# Mutating a minibinder against a cupin domain

The starting design is an 88-residue helical minibinder, and its target is a cupin type-2 domain-containing protein.

Target: MKPINVKEKFKSFKAQWSPHQIAVVDNMQVLLAKLKDEFVWHKHEQEDELFFVQKGTLEMHFRDSIEIVNQGEIIVVPKGVEHCPKTQNGEEVHVLLFEKLDTKHTGNVIDKKTKTHYPKI

Starting binder: VIFISEEELDEASARVFALVKEASRARERGDDARFDEVRARVLREAEALFERGEKDEETALFLGLLPSRPGGARDADYERFVARVESR

A model of the two together, with the target as the first chain:
Amino acid sequence: MKPINVKEKFKSFKAQWSPHQIAVVDNMQVLLAKLKDEFVWHKHEQEDELFFVQKGTLEMHFRDSIEIVNQGEIIVVPKGVEHCPKTQNGEEVHVLLFEKLDTKHTGNVIDKKTKTHYPKI
Amino acid sequence: VIFISEEELDEASARVFALVKEASRARERGDDARFDEVRARVLREAEALFERGEKDEETALFLGLLPSRPGGARDADYERFVARVESR
């Protein structure tokens, strides 16, 4: 198995808000995403989600707080916690995401389906 | 993660994303009536997707988009819909 250079993988795509899978670890996946401006408020009922900032500064908005996540820092958004990721001043922010690969459970279709259709790079 | 670019959204998803943005704006300005109206529409869109069948997993994703009520109030309509989806 060869090492994955995360900085080089970011060079392989341009699309913002478009997660790209770089690895699978057991039942977890490692995604890269480029973020700019803001997304919508949302939550993931069945999964925690780790953000690891690779470049720039992420503003993670929670209903009761704003957490500034600098390059080299992580934040874990627990399941059920409503959040809205934002960036400032037109800065493109690069993040590594770590989350369940497939959240589907037998008889429980509410689970957020891990997007197995992410582009692999 | 539910990240998706707006140009990749299908029509139903695009409607839900627009409603979530409007609910956020209504909440920020304290417009409770508009927030409640828009939130009810998000739930109806998720229900419509669920009734269409094959997109059950996408329906669950759109429930993650349903804005929470301010103050942490119990969300009976969300809980009823979750129970319907889980019984299928």
């Amino acid at each position: 198995m060869k090492p994955i250079n995360v900085k080089e993988k970011f060079k392989s795509f341009k699309a913002q808000w478009s997660p790209h899978q770089i690895a699978v670890v057991d039942n977890m996946q490692v995604l890269l995403a480029k973020l700019k401006d803001e997304f919508v408020w949302h939550k993931h009922e069945q999964e925690d989600e780790l953000f690891f900032v690779q470049k720039g500064t992420l503003e993670m908005h929670f209903r009761d707080s704003i957490e500034i996540v600098n390059q080299g820092e992580i934040i874990v958004v627990p399941k059920g916690v409503e959040h809205c990721p934002k960036t400032q001043n037109g800065e493109e922010v690069h993040v590594l995401l770590f989350e369940k690969l497939d959240t589907k459970h037998t008889g429980n279709v509410i689970d957020k389906k891990t997007k197995t259709h992410y582009p692999k790079i | 993660v539910i990240f998706i670019s707006e140009e990749e959204l299908d029509e139903a998803s695009a409607r839900v994303f627009a409603l979530v943005k409007e609910a956020s704006r209504a909440r920020e300005r304290g417009d409770d009536a508009r927030f409640d109206e828009v939130r009810a529409r998000v739930l109806r869109e998720a229900e419509a997707l669920f009734e269409r069948g094959e997109k059950d997993e996408e329906t669950a994703l759109f429930l993650g988009l349903l804005p929470s009520r301010p103050g942490g109030a119990r969300d009976a309509d969300y809980e009823r819909f979750v129970a319907r989806v889980e019984s299928r």

The binder's N-terminal loop lies against the target, with V1 near target E49, L97, E99 and Y118, and F3 among target residues including W17, L35, F39 and F51. Its first helix crosses target F39 and V40. All structures and binding outcomes here are a model's predictions, not measurements.

Each mutant is made from, and compared with, the best design so far, called the template.

## I4V

Q: Binder I4 shares a backbone hydrogen bond with target W17. What does the smaller valine do?

A: It brings a predicted gain, and I4V enters the template. The pose shifts: V4 trades that bond for contact with target F39, while binder S5 picks up target Q16 and S18. The smaller side chain may let the loop settle better.

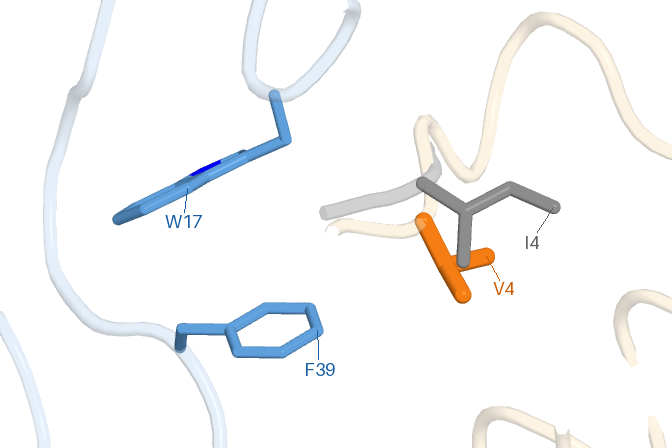
I4V with target W17 and F39; in close-ups the old side chain is gray, the new one orange and target residues blue. These views use one predicted model apiece and draw its polar contacts as dashes; the discussion ignores those that don't recur across predictions.

## R88I

Q: The binder's terminal R88 hydrogen-bonds through its backbone to target K113. What if it becomes isoleucine?

A: Predicted binding is about the same, so the template stays. The bond survives, as suits an interaction that needs no particular side chain.

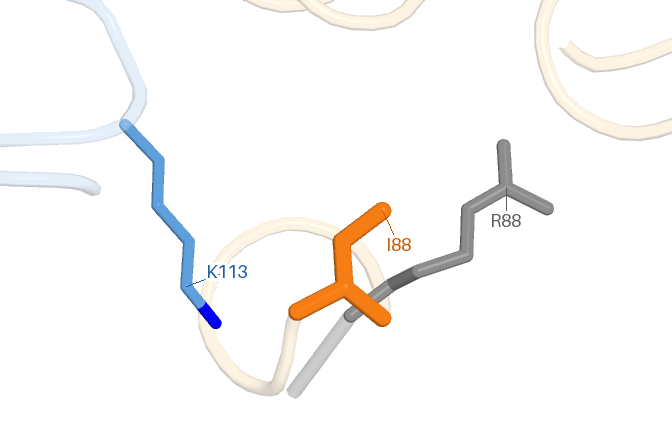
R88I with target K113, the old binder overlaid on the new pose.

## I2R

Q: Binder I2 rests against target H42 and H44. How does arginine fare?

A: The model sees no real difference. R2 keeps H44, loses H42 and forms a salt bridge with target D111, perhaps an even trade.

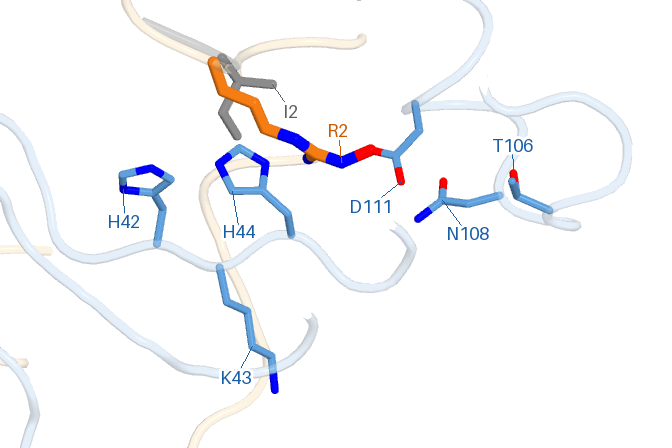
I2R with target H42, H44, D111 and neighbors.

## L65H

Q: Binder L65 nestles against target F39, V40 and H42. What follows from histidine here?

A: A predicted loss. The pose shifts, and H65 only grazes target K43. A polar ring probably suits this largely hydrophobic patch less than leucine does.

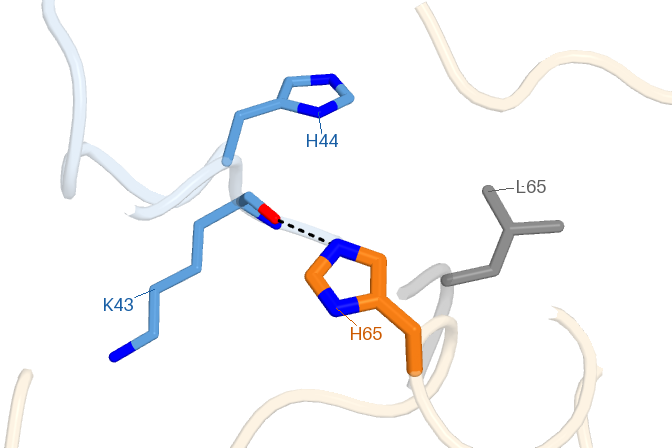
L65H with target K43 and H44, the old binder overlaid on the new pose.

## S24V

Q: Binder S24 touches target V40 and hydrogen-bonds to the backbone of W41. What happens with valine?

A: This mutant is less likely to bind, by the model. V24 still meets V40 but has no hydroxyl for the hydrogen bond, the probable cost.

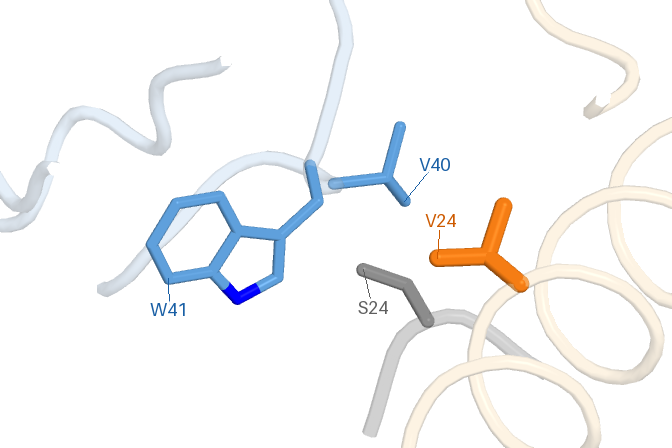
S24V with target V40 and W41.

## E8T

Q: Binder E8 hydrogen-bonds to target S18. What is the effect of threonine?

A: The result is a predicted loss. T8 finds no stable partner, probably because it is too short. Binder S24 and E28 also lose their hydrogen bonds to target W41.

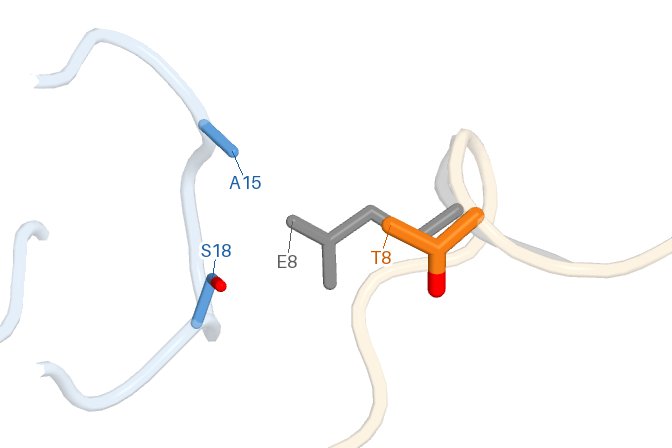
E8T with target A15 and S18.

## F17A

Q: Binder F17 covers target F39 and V40. What if it is trimmed to alanine?

A: The predicted loss is large. A17 has no lasting contact with the target, and binder L65 leaves target H42. A methyl group apparently cannot fill the ring's space.

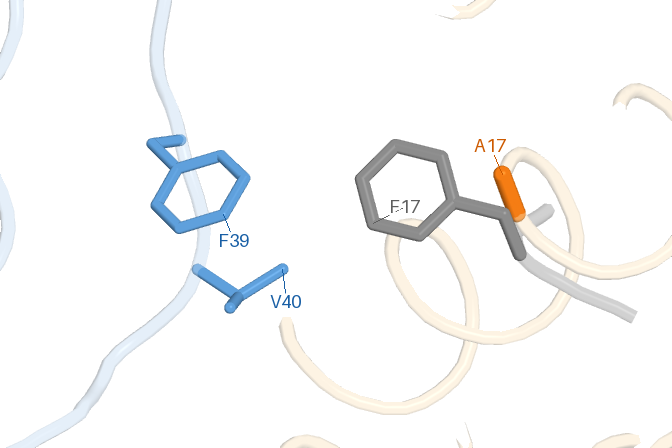
F17A with target F39 and V40.

## R88L

Q: How does leucine do in place of binder R88, whose backbone bonds to target K113?

A: Binding is predicted to be essentially unchanged. As with isoleucine, the backbone bond persists, suggesting that this side chain matters little.

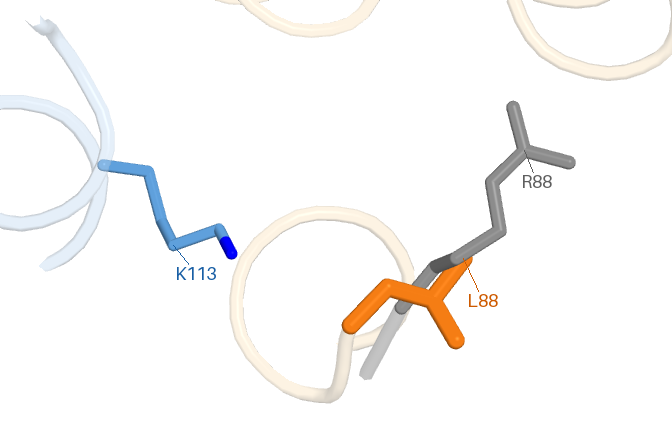
R88L with target K113.

## F17H

Q: What if histidine replaces binder F17 over target F39 and V40?

A: The mutant is much less likely to bind, by the model. H17 merely brushes F39, and binder S24 loses its hold on target V40 and W41. This ring is probably too small and polar for the patch.

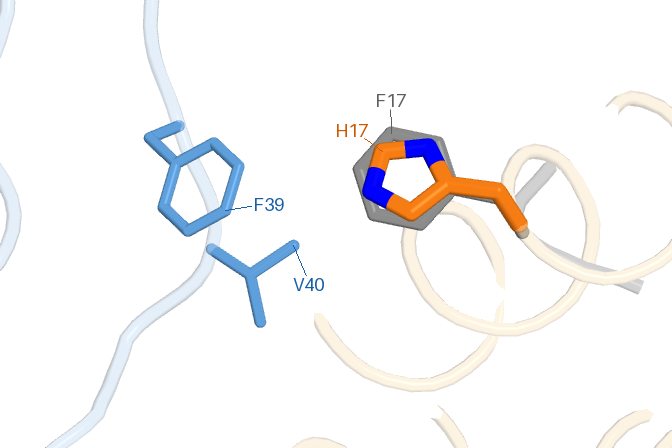
F17H with target F39 and V40.

## E57R

Q: Binder E57 lightly touches target K113, K115 and T116. What does reversing its charge do?

A: It causes a large predicted loss, and the model cannot place the binder with confidence. Repulsion from the two lysines is plausible, though there are no reliable contacts to confirm it.

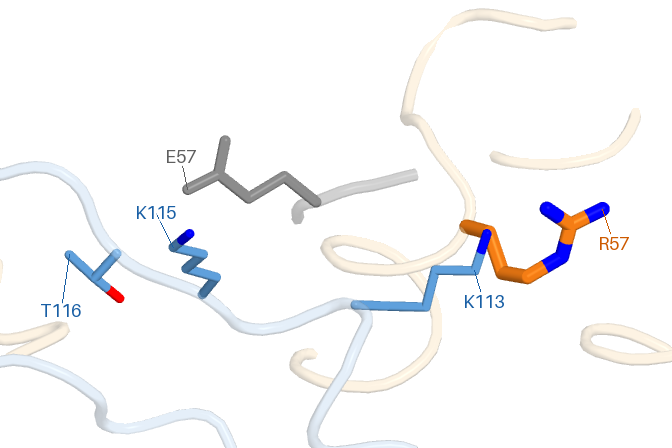
E57R overlaid on the earlier pose, with target K113, K115 and T116.

## R27E

Q: Binder R27 sits close to target R63, which is also positive. How does glutamate compare?

A: Binding becomes more likely, by the model, and R27E joins I4V in the template. E27 forms a salt bridge with R63. Turning repulsion into attraction seems to outweigh having the negative target E82 nearby.

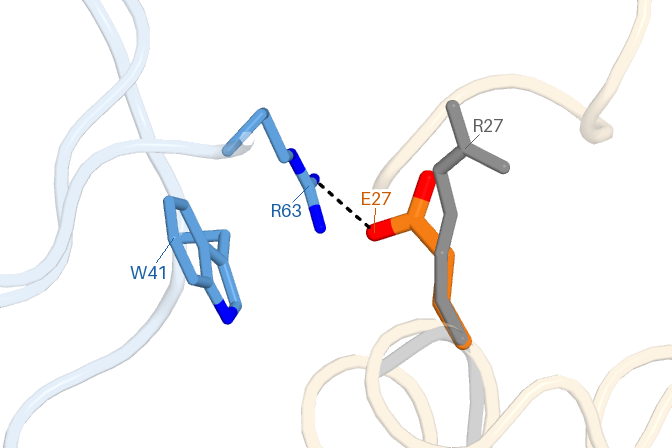
R27E with target W41 and R63.

## R25D

Q: Binder R25 makes only glancing contact with target E38. What comes of aspartate?

A: A large predicted loss. D25 has no consistent contact, and binder L65 slips off target V40. The contacts explain little of so big a change, but a negative charge near E38 may be unfavorable.

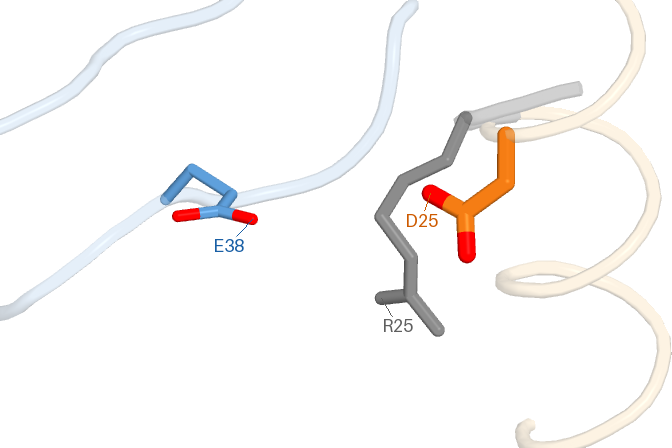
R25D with target E38.

## E57L

Q: In this template, binder E57 skims target K113, T114 and K115. What about leucine?

A: The prediction holds level, and E57 stays. L57 leans on T114, and binder A60 reaches target I110. Together with E57R, this suggests that avoiding a positive charge matters more than keeping a negative one.

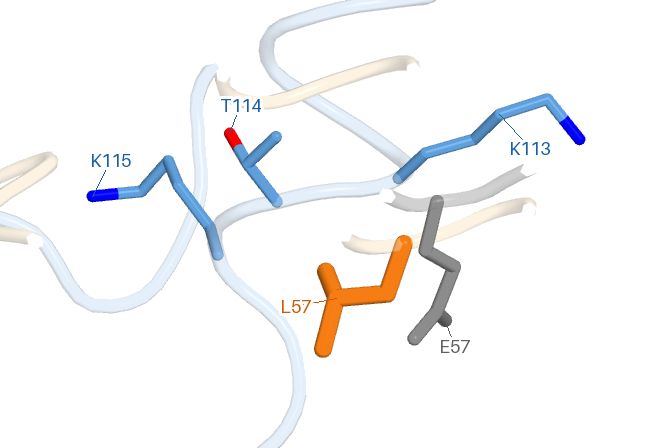
E57L with target K113, T114 and K115.

## E28D

Q: Binder E28 lies against target W41, hydrogen-bonds to it and forms a salt bridge with target K86, with the like-charged target E38 nearby. What does shortening it to aspartate do?

A: The model predicts a large loss. D28 keeps the hydrogen bond and salt bridge but no longer lies against W41. Glutamate's extra carbon probably provides that fit.

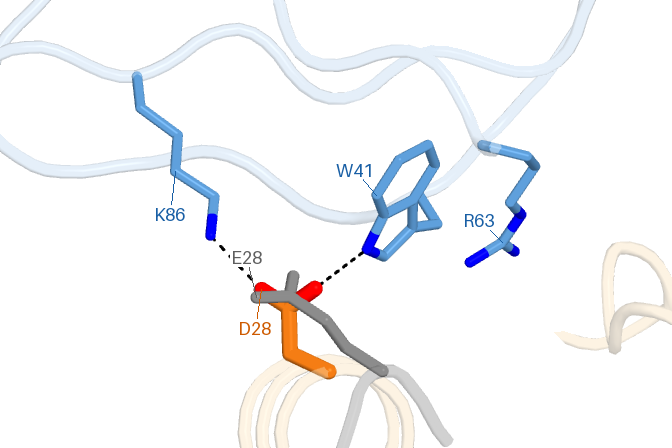
E28D with target W41, R63 and K86.

## L65K

Q: Binder L65 now sits against target F39 and V40. How does lysine fare?

A: Binding is far less likely, by the model. The pose shifts and K65 holds no stable contact. As with histidine, a polar group seems ill suited to this hydrophobic surface, and a full charge more so.

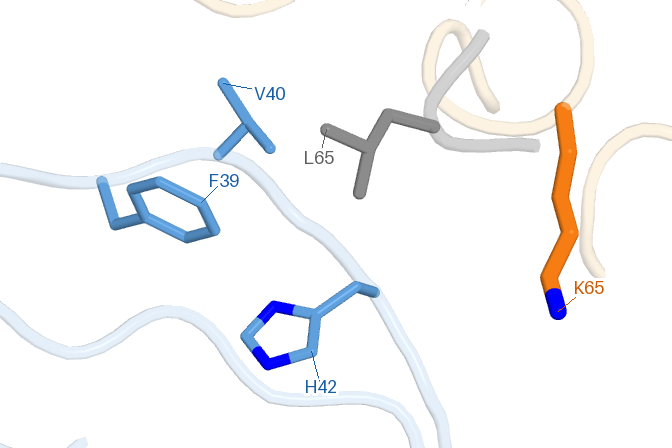
L65K with target F39, V40 and H42.

## F17Y

Q: What if binder F17, against target F39 and V40, gains a hydroxyl as tyrosine?

A: There is little predicted change, and F17 remains. Y17 keeps F39, though not V40. Given the alanine and histidine results, a six-membered aromatic ring appears to be the useful feature.

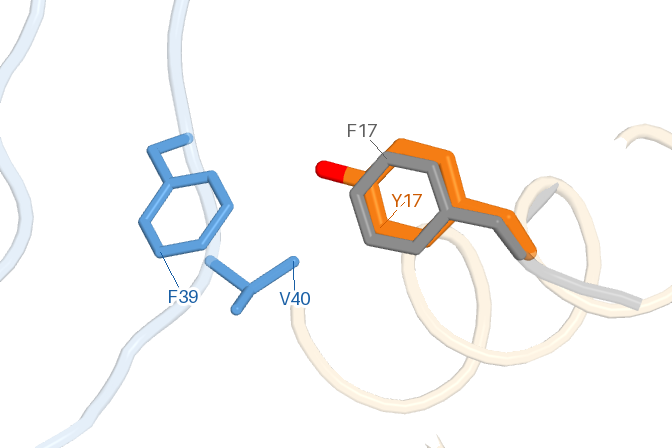
F17Y with target F39 and V40.

## V85I

Q: Binder V85 is at the fringe of target I110 and K113. What does the larger isoleucine do?

A: The two designs come out about even in the model, so the template is unchanged. I85 touches K113 and hydrogen-bonds to it through the backbone, but these contacts bring no clear benefit.

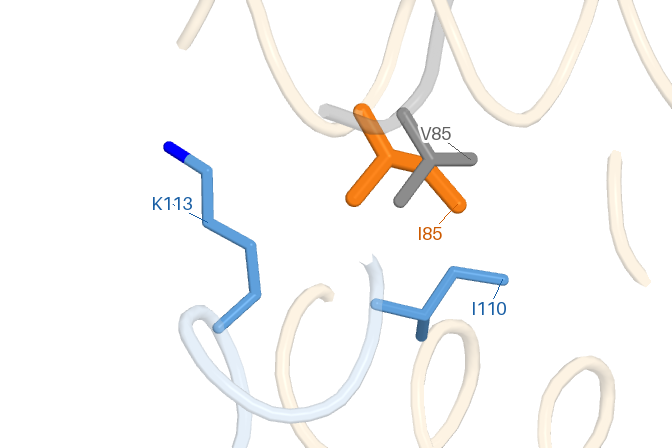
V85I with target I110 and K113.

## G64I

Q: Binder G64, in the third helix, has no persistent target contact in the template. What happens with isoleucine?

A: There is a predicted gain, and G64I is carried forward. I64 meets target H105, T106 and I110. Binder I2 also reaches H105, and binder A60 and L63 reach I110. The new side chain probably fills a gap and ties these surfaces together.

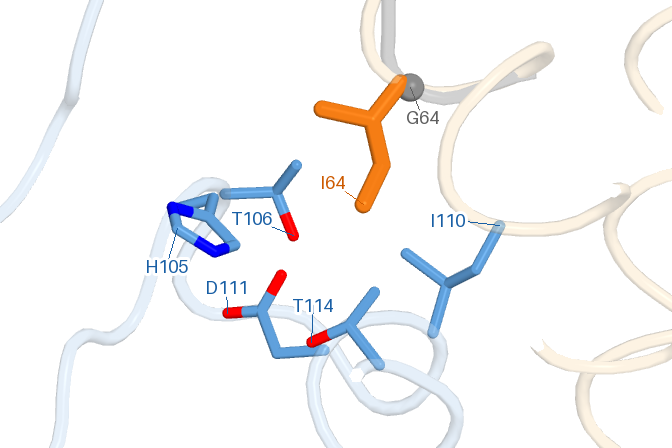
G64I with target H105, T106, I110 and neighbors.

## I4V+R27E+G64I

The best design overall carries these three mutations. By the model, it is far more likely to bind than the starting design, and its interface is confidently predicted.

Final binder: VIFVSEEELDEASARVFALVKEASRAEERGDDARFDEVRARVLREAEALFERGEKDEETALFLILLPSRPGGARDADYERFVARVESR

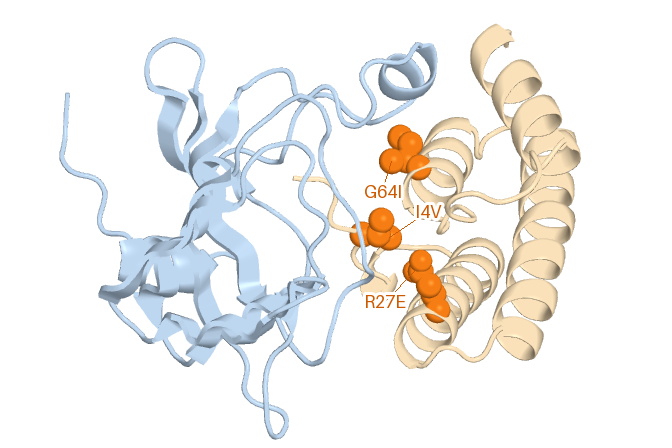
The final complex, target pale blue and binder pale orange, with the mutated side chains as orange spheres.

## What this target wants from a binder

The predictions favor hydrophobic cover for target F39 and V40: phenylalanine or tyrosine at binder position 17, leucine at 65 and valine at 4. They also favor isoleucine over glycine at 64, facing target H105, T106 and I110. Binder V1 and F3 make extensive contacts, but their importance is untested.

Among polar positions, the model prefers glutamate at binder 27 opposite target R63, glutamate at 28 against target W41 and K86, serine at 24 for the W41 backbone, and glutamate at 8 to reach target S18. Binder positions 2, 85 and 88 tolerate the replacements tried.

The predictions argue against alanine or histidine at binder 17, polar or charged side chains at 65, shorter ones at 8 and 28, and removing the hydroxyl at 24. They also disfavor like charges facing each other: arginine at binder 27 or 57, near target R63 or K113 and K115, and aspartate at 25, near target E38.